# Reshaping a nanobody against a DprA winged helix protein

Our target was the DprA winged helix domain-containing protein from Enterobacterales.

Target sequence: MFNEQGMTDVATAVLGFLHARKWTHIDDIARATGFSPARCQLILTQLELASLADNKDGQGMQFRRCTRRG

Starting nanobody, numbered sequentially along its chain: AVQLQASGGGFVQPGGSLRLSCAASGFTFSLSAMGWFRQAPGKEREFVSYISLVDDVTYYADSVKGRFTISRDNSKNTVYLQMNSLRAEDTATYYCAKLSYPSDIESDDYYDYWGQGTQVTVSS

Backbone model:
């Protein structure tokens, strides 16, 4: 069971592996972090819902860091 | 500023052991993945070992499997490389590095911060 602090730290780590321009496959994120693909999917979906990551074509397989516009 | 300081190198006979350390600062170490690379004179820098955010998810170059063990201590912001059964071909400068992009953990192109090397010399 994770708390809000631990969830925020994990989300920060996953976000840090995303590129602003290149799409990164979820399997590469899982390999890099050591988290299961299912856990990575959950985290990446949360980042997408927070507008911090883009989901390529809505497929849930490739992500990049969302560049915020003022 | 990000800093990575590798140490623990030295001279050793074939079959001997060394333990390398890489002390990190300037980033959240516990949320970072780390790698060891090495470069012998006149050769390209090559992948040695990798450790993810999770201690038991590690990777090794085929040439070092069974002989080298990577580990980390998040309380000391330090990654280690235990090198056993050393051979002459292990002679190189060893570098620790912080992974930037996960597309290929064995490619040095995807590591954005590098330590100063530590020399390992195995007498032939």
């Amino acid at each position: 069971m994770f708390n809000e602090q631990g969830m925020t730290d994990v989300a920060t780590a996953v976000l840090g592996f995303l590129h602003a321009r290149k799409w990164t496959h979820i399997d590469d994120i899982a390999r890099a972090t050591g988290f299961s693909p299912a856990r990575c999917q959950l985290i990446l979906t949360q980042l997408e819902l927070a507008s911090l990551a883009d989901n390529k074509d809505g497929q849930g397989m490739q992500f990049r860091r969302c560049t915020r516009r003022g | 500023a990000v800093q990575l300081q590798a140490s623990g190198g030295g001279f050793v006979q074939p079959g001997g052991s060394l333990r390398l350390s890489c002390a990190a600062s300037g980033f959240t170490f516990s949320l970072s993945a780390m790698g060891w690379f090495r470069q012998a004179p006149g050769k390209e820098r090559e992948f040695v070992s990798y450790i993810s955010l999770v201690d038991d998810v590690t990777y090794y170059a085929d040439s070092v499997k069974g002989r080298f063990t990577i580990s980390r201590d998040n309380s000391k912001n330090t990654v280690y490389l235990q090198m056993n059964s050393l051979r002459a071909e292990d002679t190189a400068t060893y570098y620790c590095a912080k992974l930037s992009y996960p597309s290929d953990i064995e490619s040095d192109d995807y590591y954005d911060y590098w330590g100063q090397g530590t020399q390992v010399t195995v007498s032939s």

Every structure and binding effect here was computed rather than measured, and would need confirming by experiment.

## V54L+L99W+P102I

V54L+L99W+P102I, placed in the starting design, our first incumbent, shifted predicted binding very unfavorably. The binder's Val54 had rested on target Gly34 and Phe35, while Leu99 and Pro102, in CDR3, both met target Phe17. The mutant had no reliable pose. Perhaps the extra bulk crowded Phe17, but we could not single out one change.

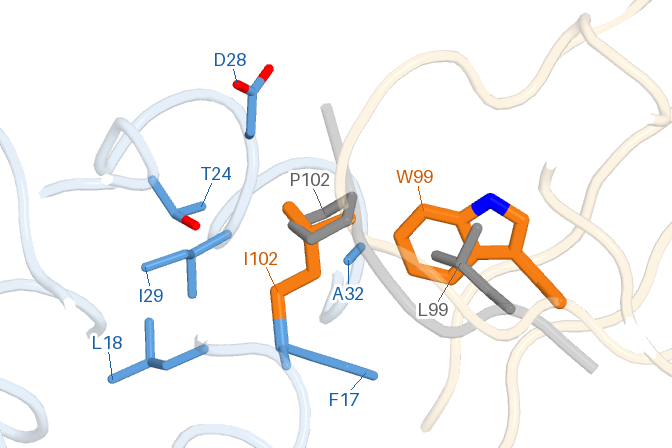
P102I and L99W beside target Phe17, Thr24, Asp28 and Ala32, with old side chains gray, new ones orange and target residues blue. The close-ups each come from a single predicted structure, whose polar contacts are dashed; a bond that most other predictions lack is treated as absent in the text.

## V57H+Y101T

With V57H+Y101T, interaction with the target was predicted to be disfavored. The binder's Val57 had covered target Gly34, and its Tyr101 had leaned on target His19. The mutant could not be placed with confidence, so what became of those contacts stayed unknown.

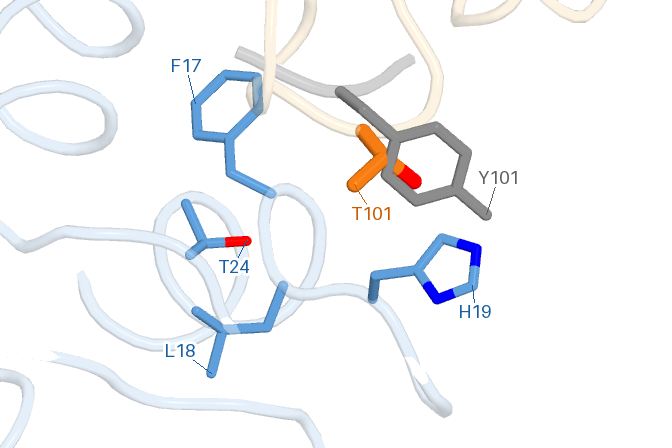
Y101T beside target Phe17, Leu18, His19 and Thr24.

## L53F+D56G+I105L

The modelled grip of L53F+D56G+I105L was about as tight as before, and the incumbent stayed. The binder's Phe53 still met target Phe17 and Thr33 and added Ala13, but lost Leu53's backbone hydrogen bond with Thr33. Binder position 56 made no steady contact either way, and Leu105 added target Ala32 to Arg31. New hydrogen bonds from the binder's Ser52 and Tyr59 to the target backbone may have offset the loss.

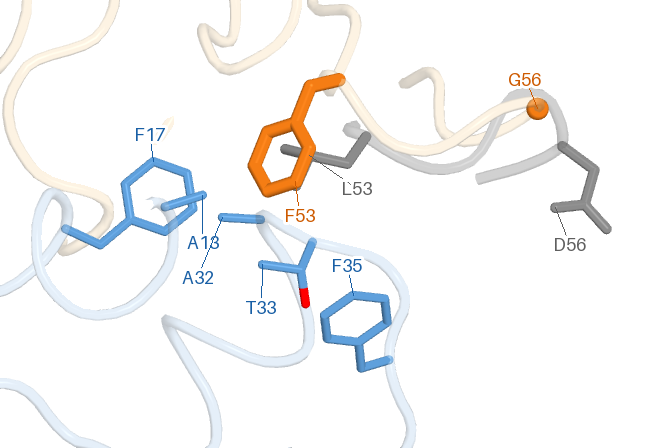
L53F and D56G with target Ala13, Phe17, Thr33 and Phe35.

## S52D+Y59R+Y101A

Mutant S52D+Y59R+Y101A behaved, in prediction, as a badly compromised binder. The original side chains had touched target Thr33, Arg31 and His19, respectively, and no dependable pose emerged without them. An arginine facing target Arg31 might have been repelled, though that was only one candidate cause.

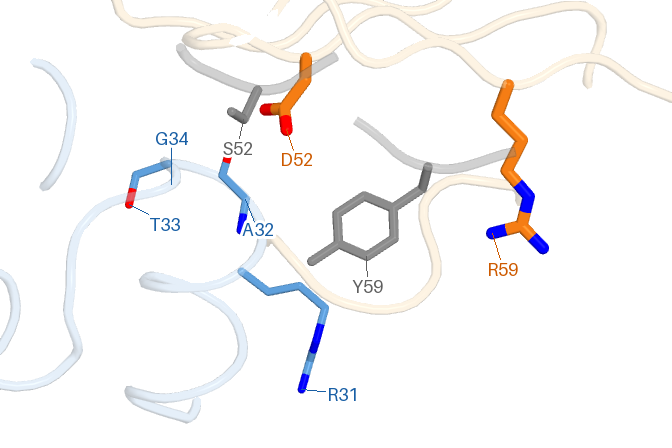
S52D and Y59R beside target Arg31, Ala32, Thr33 and Gly34.

## Y50M+S52M+Y101P

Y50M+S52M+Y101P seemed to diminish predicted affinity greatly. The binder's Tyr50 had hydrogen-bonded to the backbone of target Ala32, and methionine had no hydroxyl to offer. Its small Ser52, against target Thr33, grew much longer, and its ring against target His19 disappeared. With no trustworthy pose, all three remained suspects.

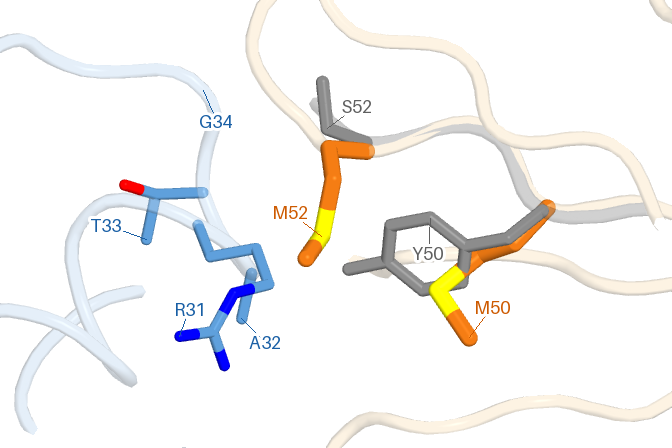
S52M and Y50M, laid onto the incumbent's pose, beside target Arg31, Ala32, Thr33 and Gly34.

## S52D+L99V

The paired changes S52D+L99V in the binder sharply weakened predicted binding. Ser52 had sat against target Thr33 and Leu99 against target Phe17, but the mutant's placement was uncertain. Aspartate at 52 had now accompanied two large losses, suggesting that a negative charge fitted poorly near the target's backbone carbonyls.

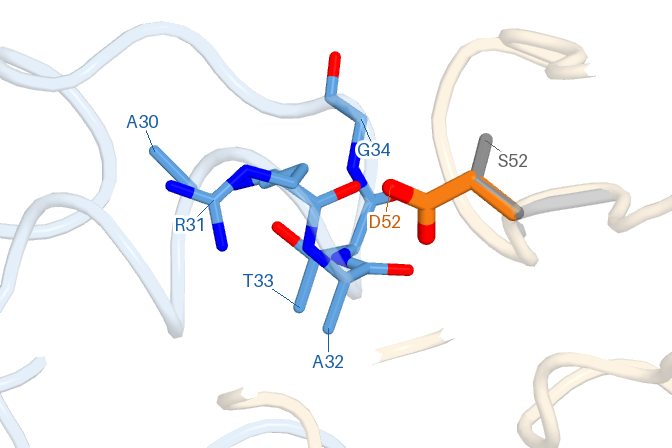
S52D, laid onto the incumbent's pose, beside target Ala30 through Gly34.

## S100T+E106Y

S100T+E106Y, when placed in the incumbent, shifted computed binding favorably, and both changes were carried forward. The binder's Ser100 had only grazed target Gly16 and Phe17, and Thr100 only grazed Phe17. Neither glutamate nor tyrosine at 106 held a steady contact. So the contacts did not explain this gain.

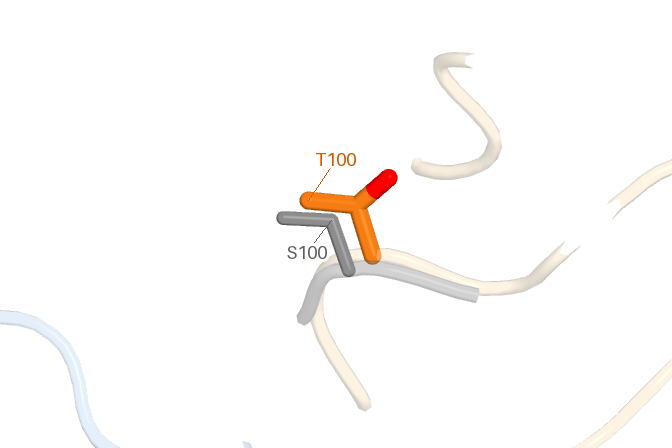
S100T, with no target residue close enough to be drawn.

## S103G+I105L

Under S103G+I105L, the modelled interaction was disfavored, and the incumbent stood. Binder position 103 brushed target Asp28 before and after. Ile105 had by now been touching both target Arg31 and Ala32, whereas Leu105 kept only Arg31, although the binder's Leu31 picked up target Thr12. Leucine at 105 had reached both residues in an earlier mutant, so a loop loosened by glycine was also a plausible cause.

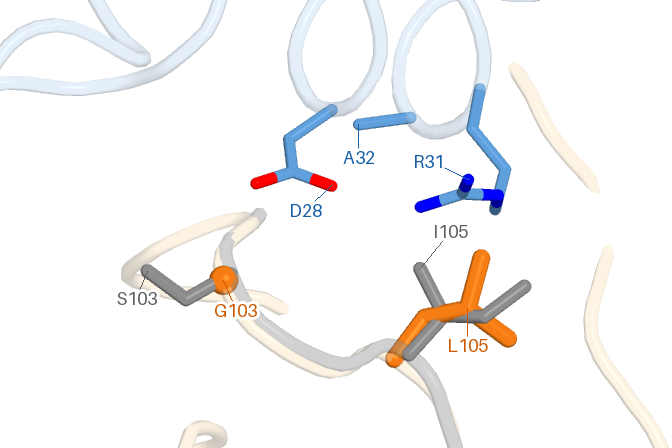
I105L and S103G beside target Asp28, Arg31 and Ala32.

## S52T+L99I+P102G

The predicted grip of S52T+L99I+P102G was tighter than before, and it became the incumbent. The binder's Thr52 lost serine's hydrogen bond to target Thr33 but nestled against both Thr33 and Gly34, while Ile99 stayed on target Phe17.

Now consider position 102. Proline had lain against target Phe17, Thr24 and Asp28, but had no backbone NH to donate. Glycine gave up that packing and formed a backbone-to-backbone hydrogen bond with Phe17, plausibly through the freed NH. Around it, the binder's Ala33 reached target Phe17, its Tyr101 added target Leu18, and its Leu53 traded target Phe17 for Phe35. The credit belonged to the three changes jointly.

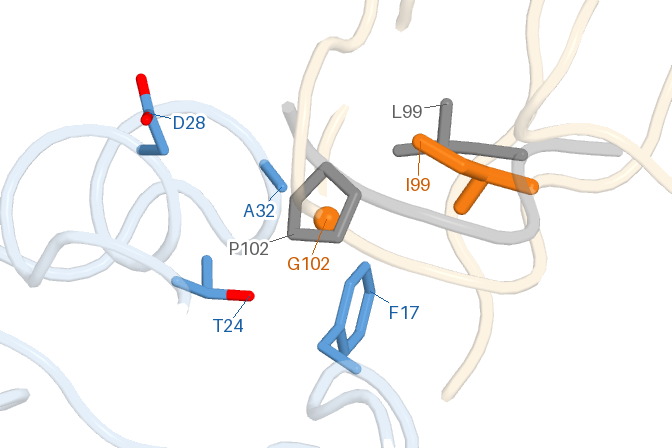
P102G and L99I beside target Phe17, Thr24, Asp28 and Ala32.

## A33G+G102A

A33G+G102A seemed to enhance predicted affinity, and both changes joined the incumbent. In effect, a methyl group moved from CDR1 to CDR3. The binder's Gly33 only skimmed target Phe17, where alanine had pressed on it. Ala102 kept the backbone hydrogen bond and added packing against target Phe17 and Ile29. Meanwhile the binder's Leu53 regained Phe17 and its Thr52 reached target Ala32, suggesting a snugger fit around this hydrophobic patch.

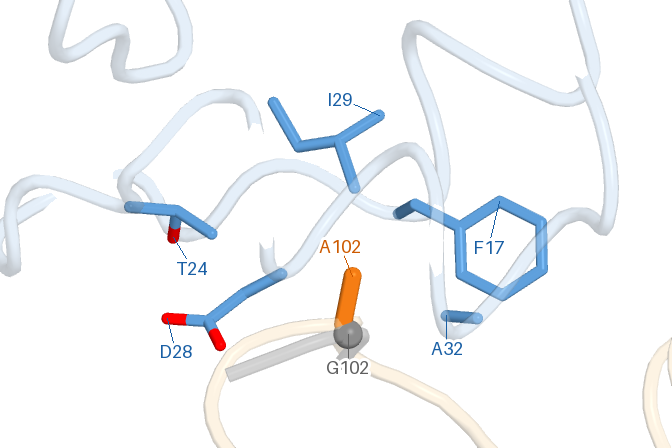
G102A beside target Phe17, Thr24, Asp28, Ile29 and Ala32.

## Y50F+Y101G

The changes Y50F+Y101G in the binder greatly weakened computed binding. Phe50 still touched target Ala32 but, lacking the hydroxyl, lost the hydrogen bond to its backbone. Tyr101 had covered target Leu18 and His19, whereas glycine made only glancing contacts. New hydrogen bonds from the binder's Tyr59 and Ser103, to target Arg31 and His19, apparently could not compensate.

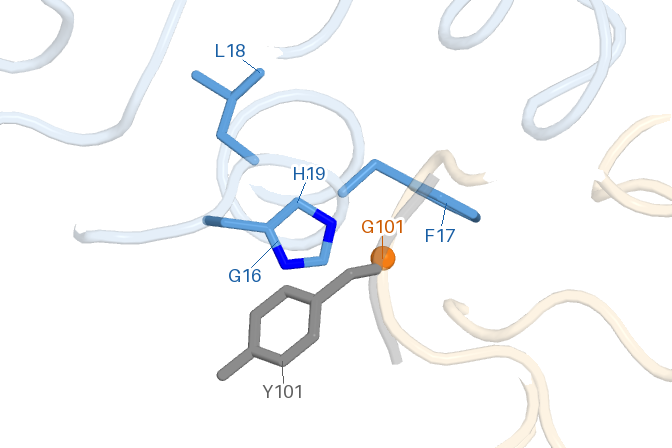
Y101G beside target Gly16, Phe17, Leu18 and His19.

## L31E+Y101N

L31E+Y101N, placed in the incumbent, left predicted binding about where it was, and was not kept. The binder's Leu31 had rested on target Asp9; Glu31 met target Ala13 but brought a like charge near Asp9. Asn101 held target His19 and let go of Leu18. You might have expected a penalty, and the contacts did not explain its absence. In this pairing, at least, position 101 did not need a ring.

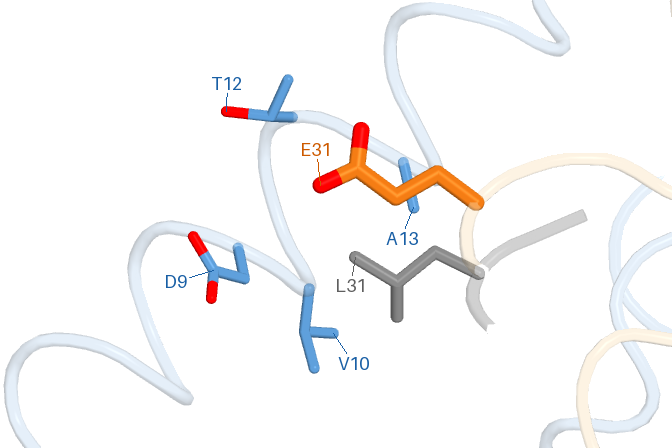
L31E beside target Asp9, Val10, Thr12 and Ala13.

## I99Y+Y101R

With I99Y+Y101R, interaction was predicted to be strongly disfavored. The binder's Tyr99 kept target Phe17 and extended to Ala32, while its Leu53 lost target Phe35. Arg101 left target Leu18, lay along Phe17 and His19 and hydrogen-bonded to the backbone of Gly16, but came close to target Arg65. Repulsion there, or crowding at 99, may have outweighed the new contacts.

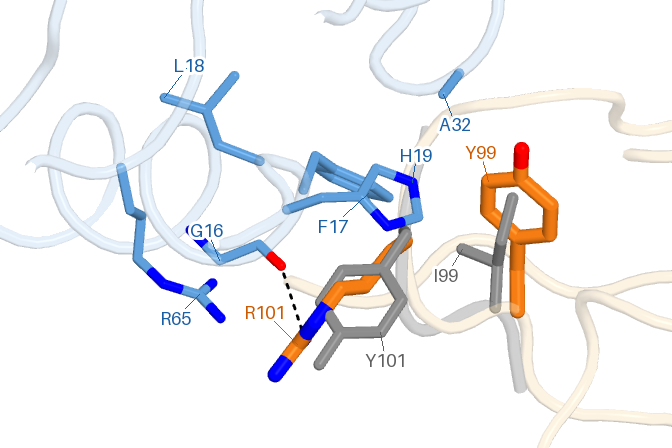
Y101R and I99Y beside target Gly16, Phe17, His19, Ala32 and Arg65.

## G33A+A102P

The computed grip of G33A+A102P was far looser than before. Both changes restored starting residues. The binder's Ala33 pressed on target Phe17 again, and Pro102 touched target Phe17, Thr24 and Ala32, but the backbone hydrogen bond and the Ile29 contact vanished. The binder's Tyr101 also lost target Leu18, and its Tyr110 lost a hydrogen bond to target Lys22. Since Ala33 had coexisted with the backbone bond earlier, proline was the likelier culprit.

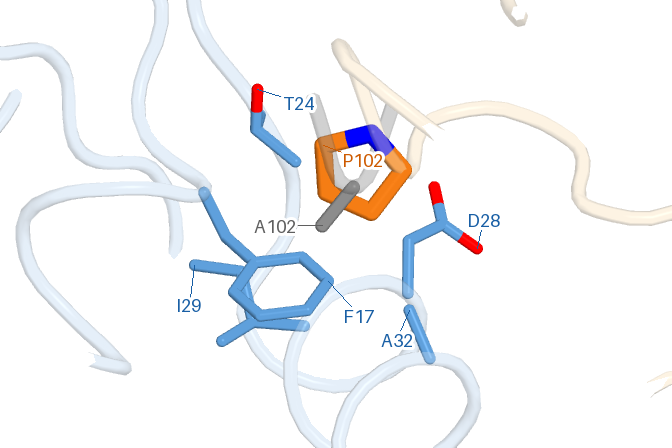
A102P beside target Phe17, Thr24, Asp28, Ile29 and Ala32.

## T52R+S103R

Mutant T52R+S103R was modelled as a severely compromised binder. Arg52 touched target Ala32, Thr33 and Gly34, just as threonine had. Where Ser103 had scarcely reached the target, Arg103 met target Lys22 and hydrogen-bonded to the backbone of Trp23. But CDR2's contacts changed: its Val54 gained a backbone bond with target Thr33, while its Leu53 lost target Phe35 and its Val57 lost target Gly34. The long arginine at 52 may have displaced that loop.

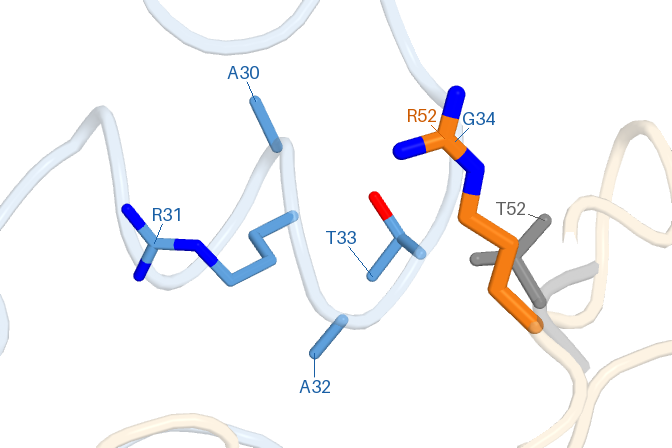
T52R beside target Ala30 through Gly34.

## G33R+Y50E+I105F

G33R+Y50E+I105F seemed to diminish predicted affinity drastically, leaving the incumbent in place. The binder's Gly33 had lain at the edge of target Phe17, its Tyr50 had bonded to target Ala32, and its Ile105 had covered target Arg31 and Ala32. No convincing pose emerged, so we could only suspect that two charges and a larger ring were too much for those sites.

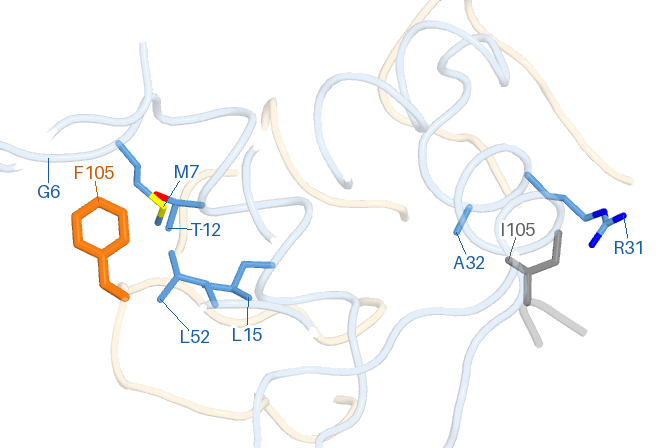
I105F, laid onto the incumbent's pose, with target residues including Thr12, Leu15, Arg31 and Ala32.

## A33G+S52T+L99I+S100T+P102A+E106Y

The best design overall was the incumbent left by A33G+G102A. It carried these six changes from the starting nanobody and was predicted to bind far better, with a confidently modelled interface.

Final sequence: AVQLQASGGGFVQPGGSLRLSCAASGFTFSLSGMGWFRQAPGKEREFVSYITLVDDVTYYADSVKGRFTISRDNSKNTVYLQMNSLRAEDTATYYCAKITYASDIYSDDYYDYWGQGTQVTVSS

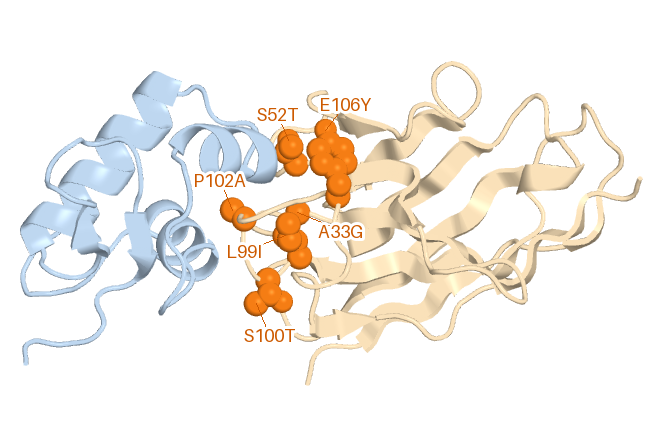
The whole final complex, with the target pale blue, the binder pale orange and side chains that differ from the start as orange spheres.

So what did this target want? The predictions favored compact hydrophobic side chains around target Phe17, supplied by the binder's Leu53, Ile99 and Ala102. At 102 they favored a small residue with a free backbone NH, with alanine doing best alongside glycine at binder position 33. The binder's Tyr101 covered target Leu18 and His19, though asparagine was tolerated in one pairing, and its Tyr110 hydrogen-bonded to target Lys22.

Along target Arg31 to Phe35, the predictions favored a hydrogen-bonding tyrosine at binder position 50 and a small, neutral residue such as threonine at 52. The binder's Leu53 added a backbone bond, and its Val54, Val57, Tyr59 and Ile105 completed the packing.

As for what to avoid, remember that every mutant combined changes, so each warning was an inference. The predictions went against mutants that replaced the binder's Tyr50, put charged or long side chains at 52, placed large aromatics at 99 or arginine at 101, or had proline or isoleucine at 102.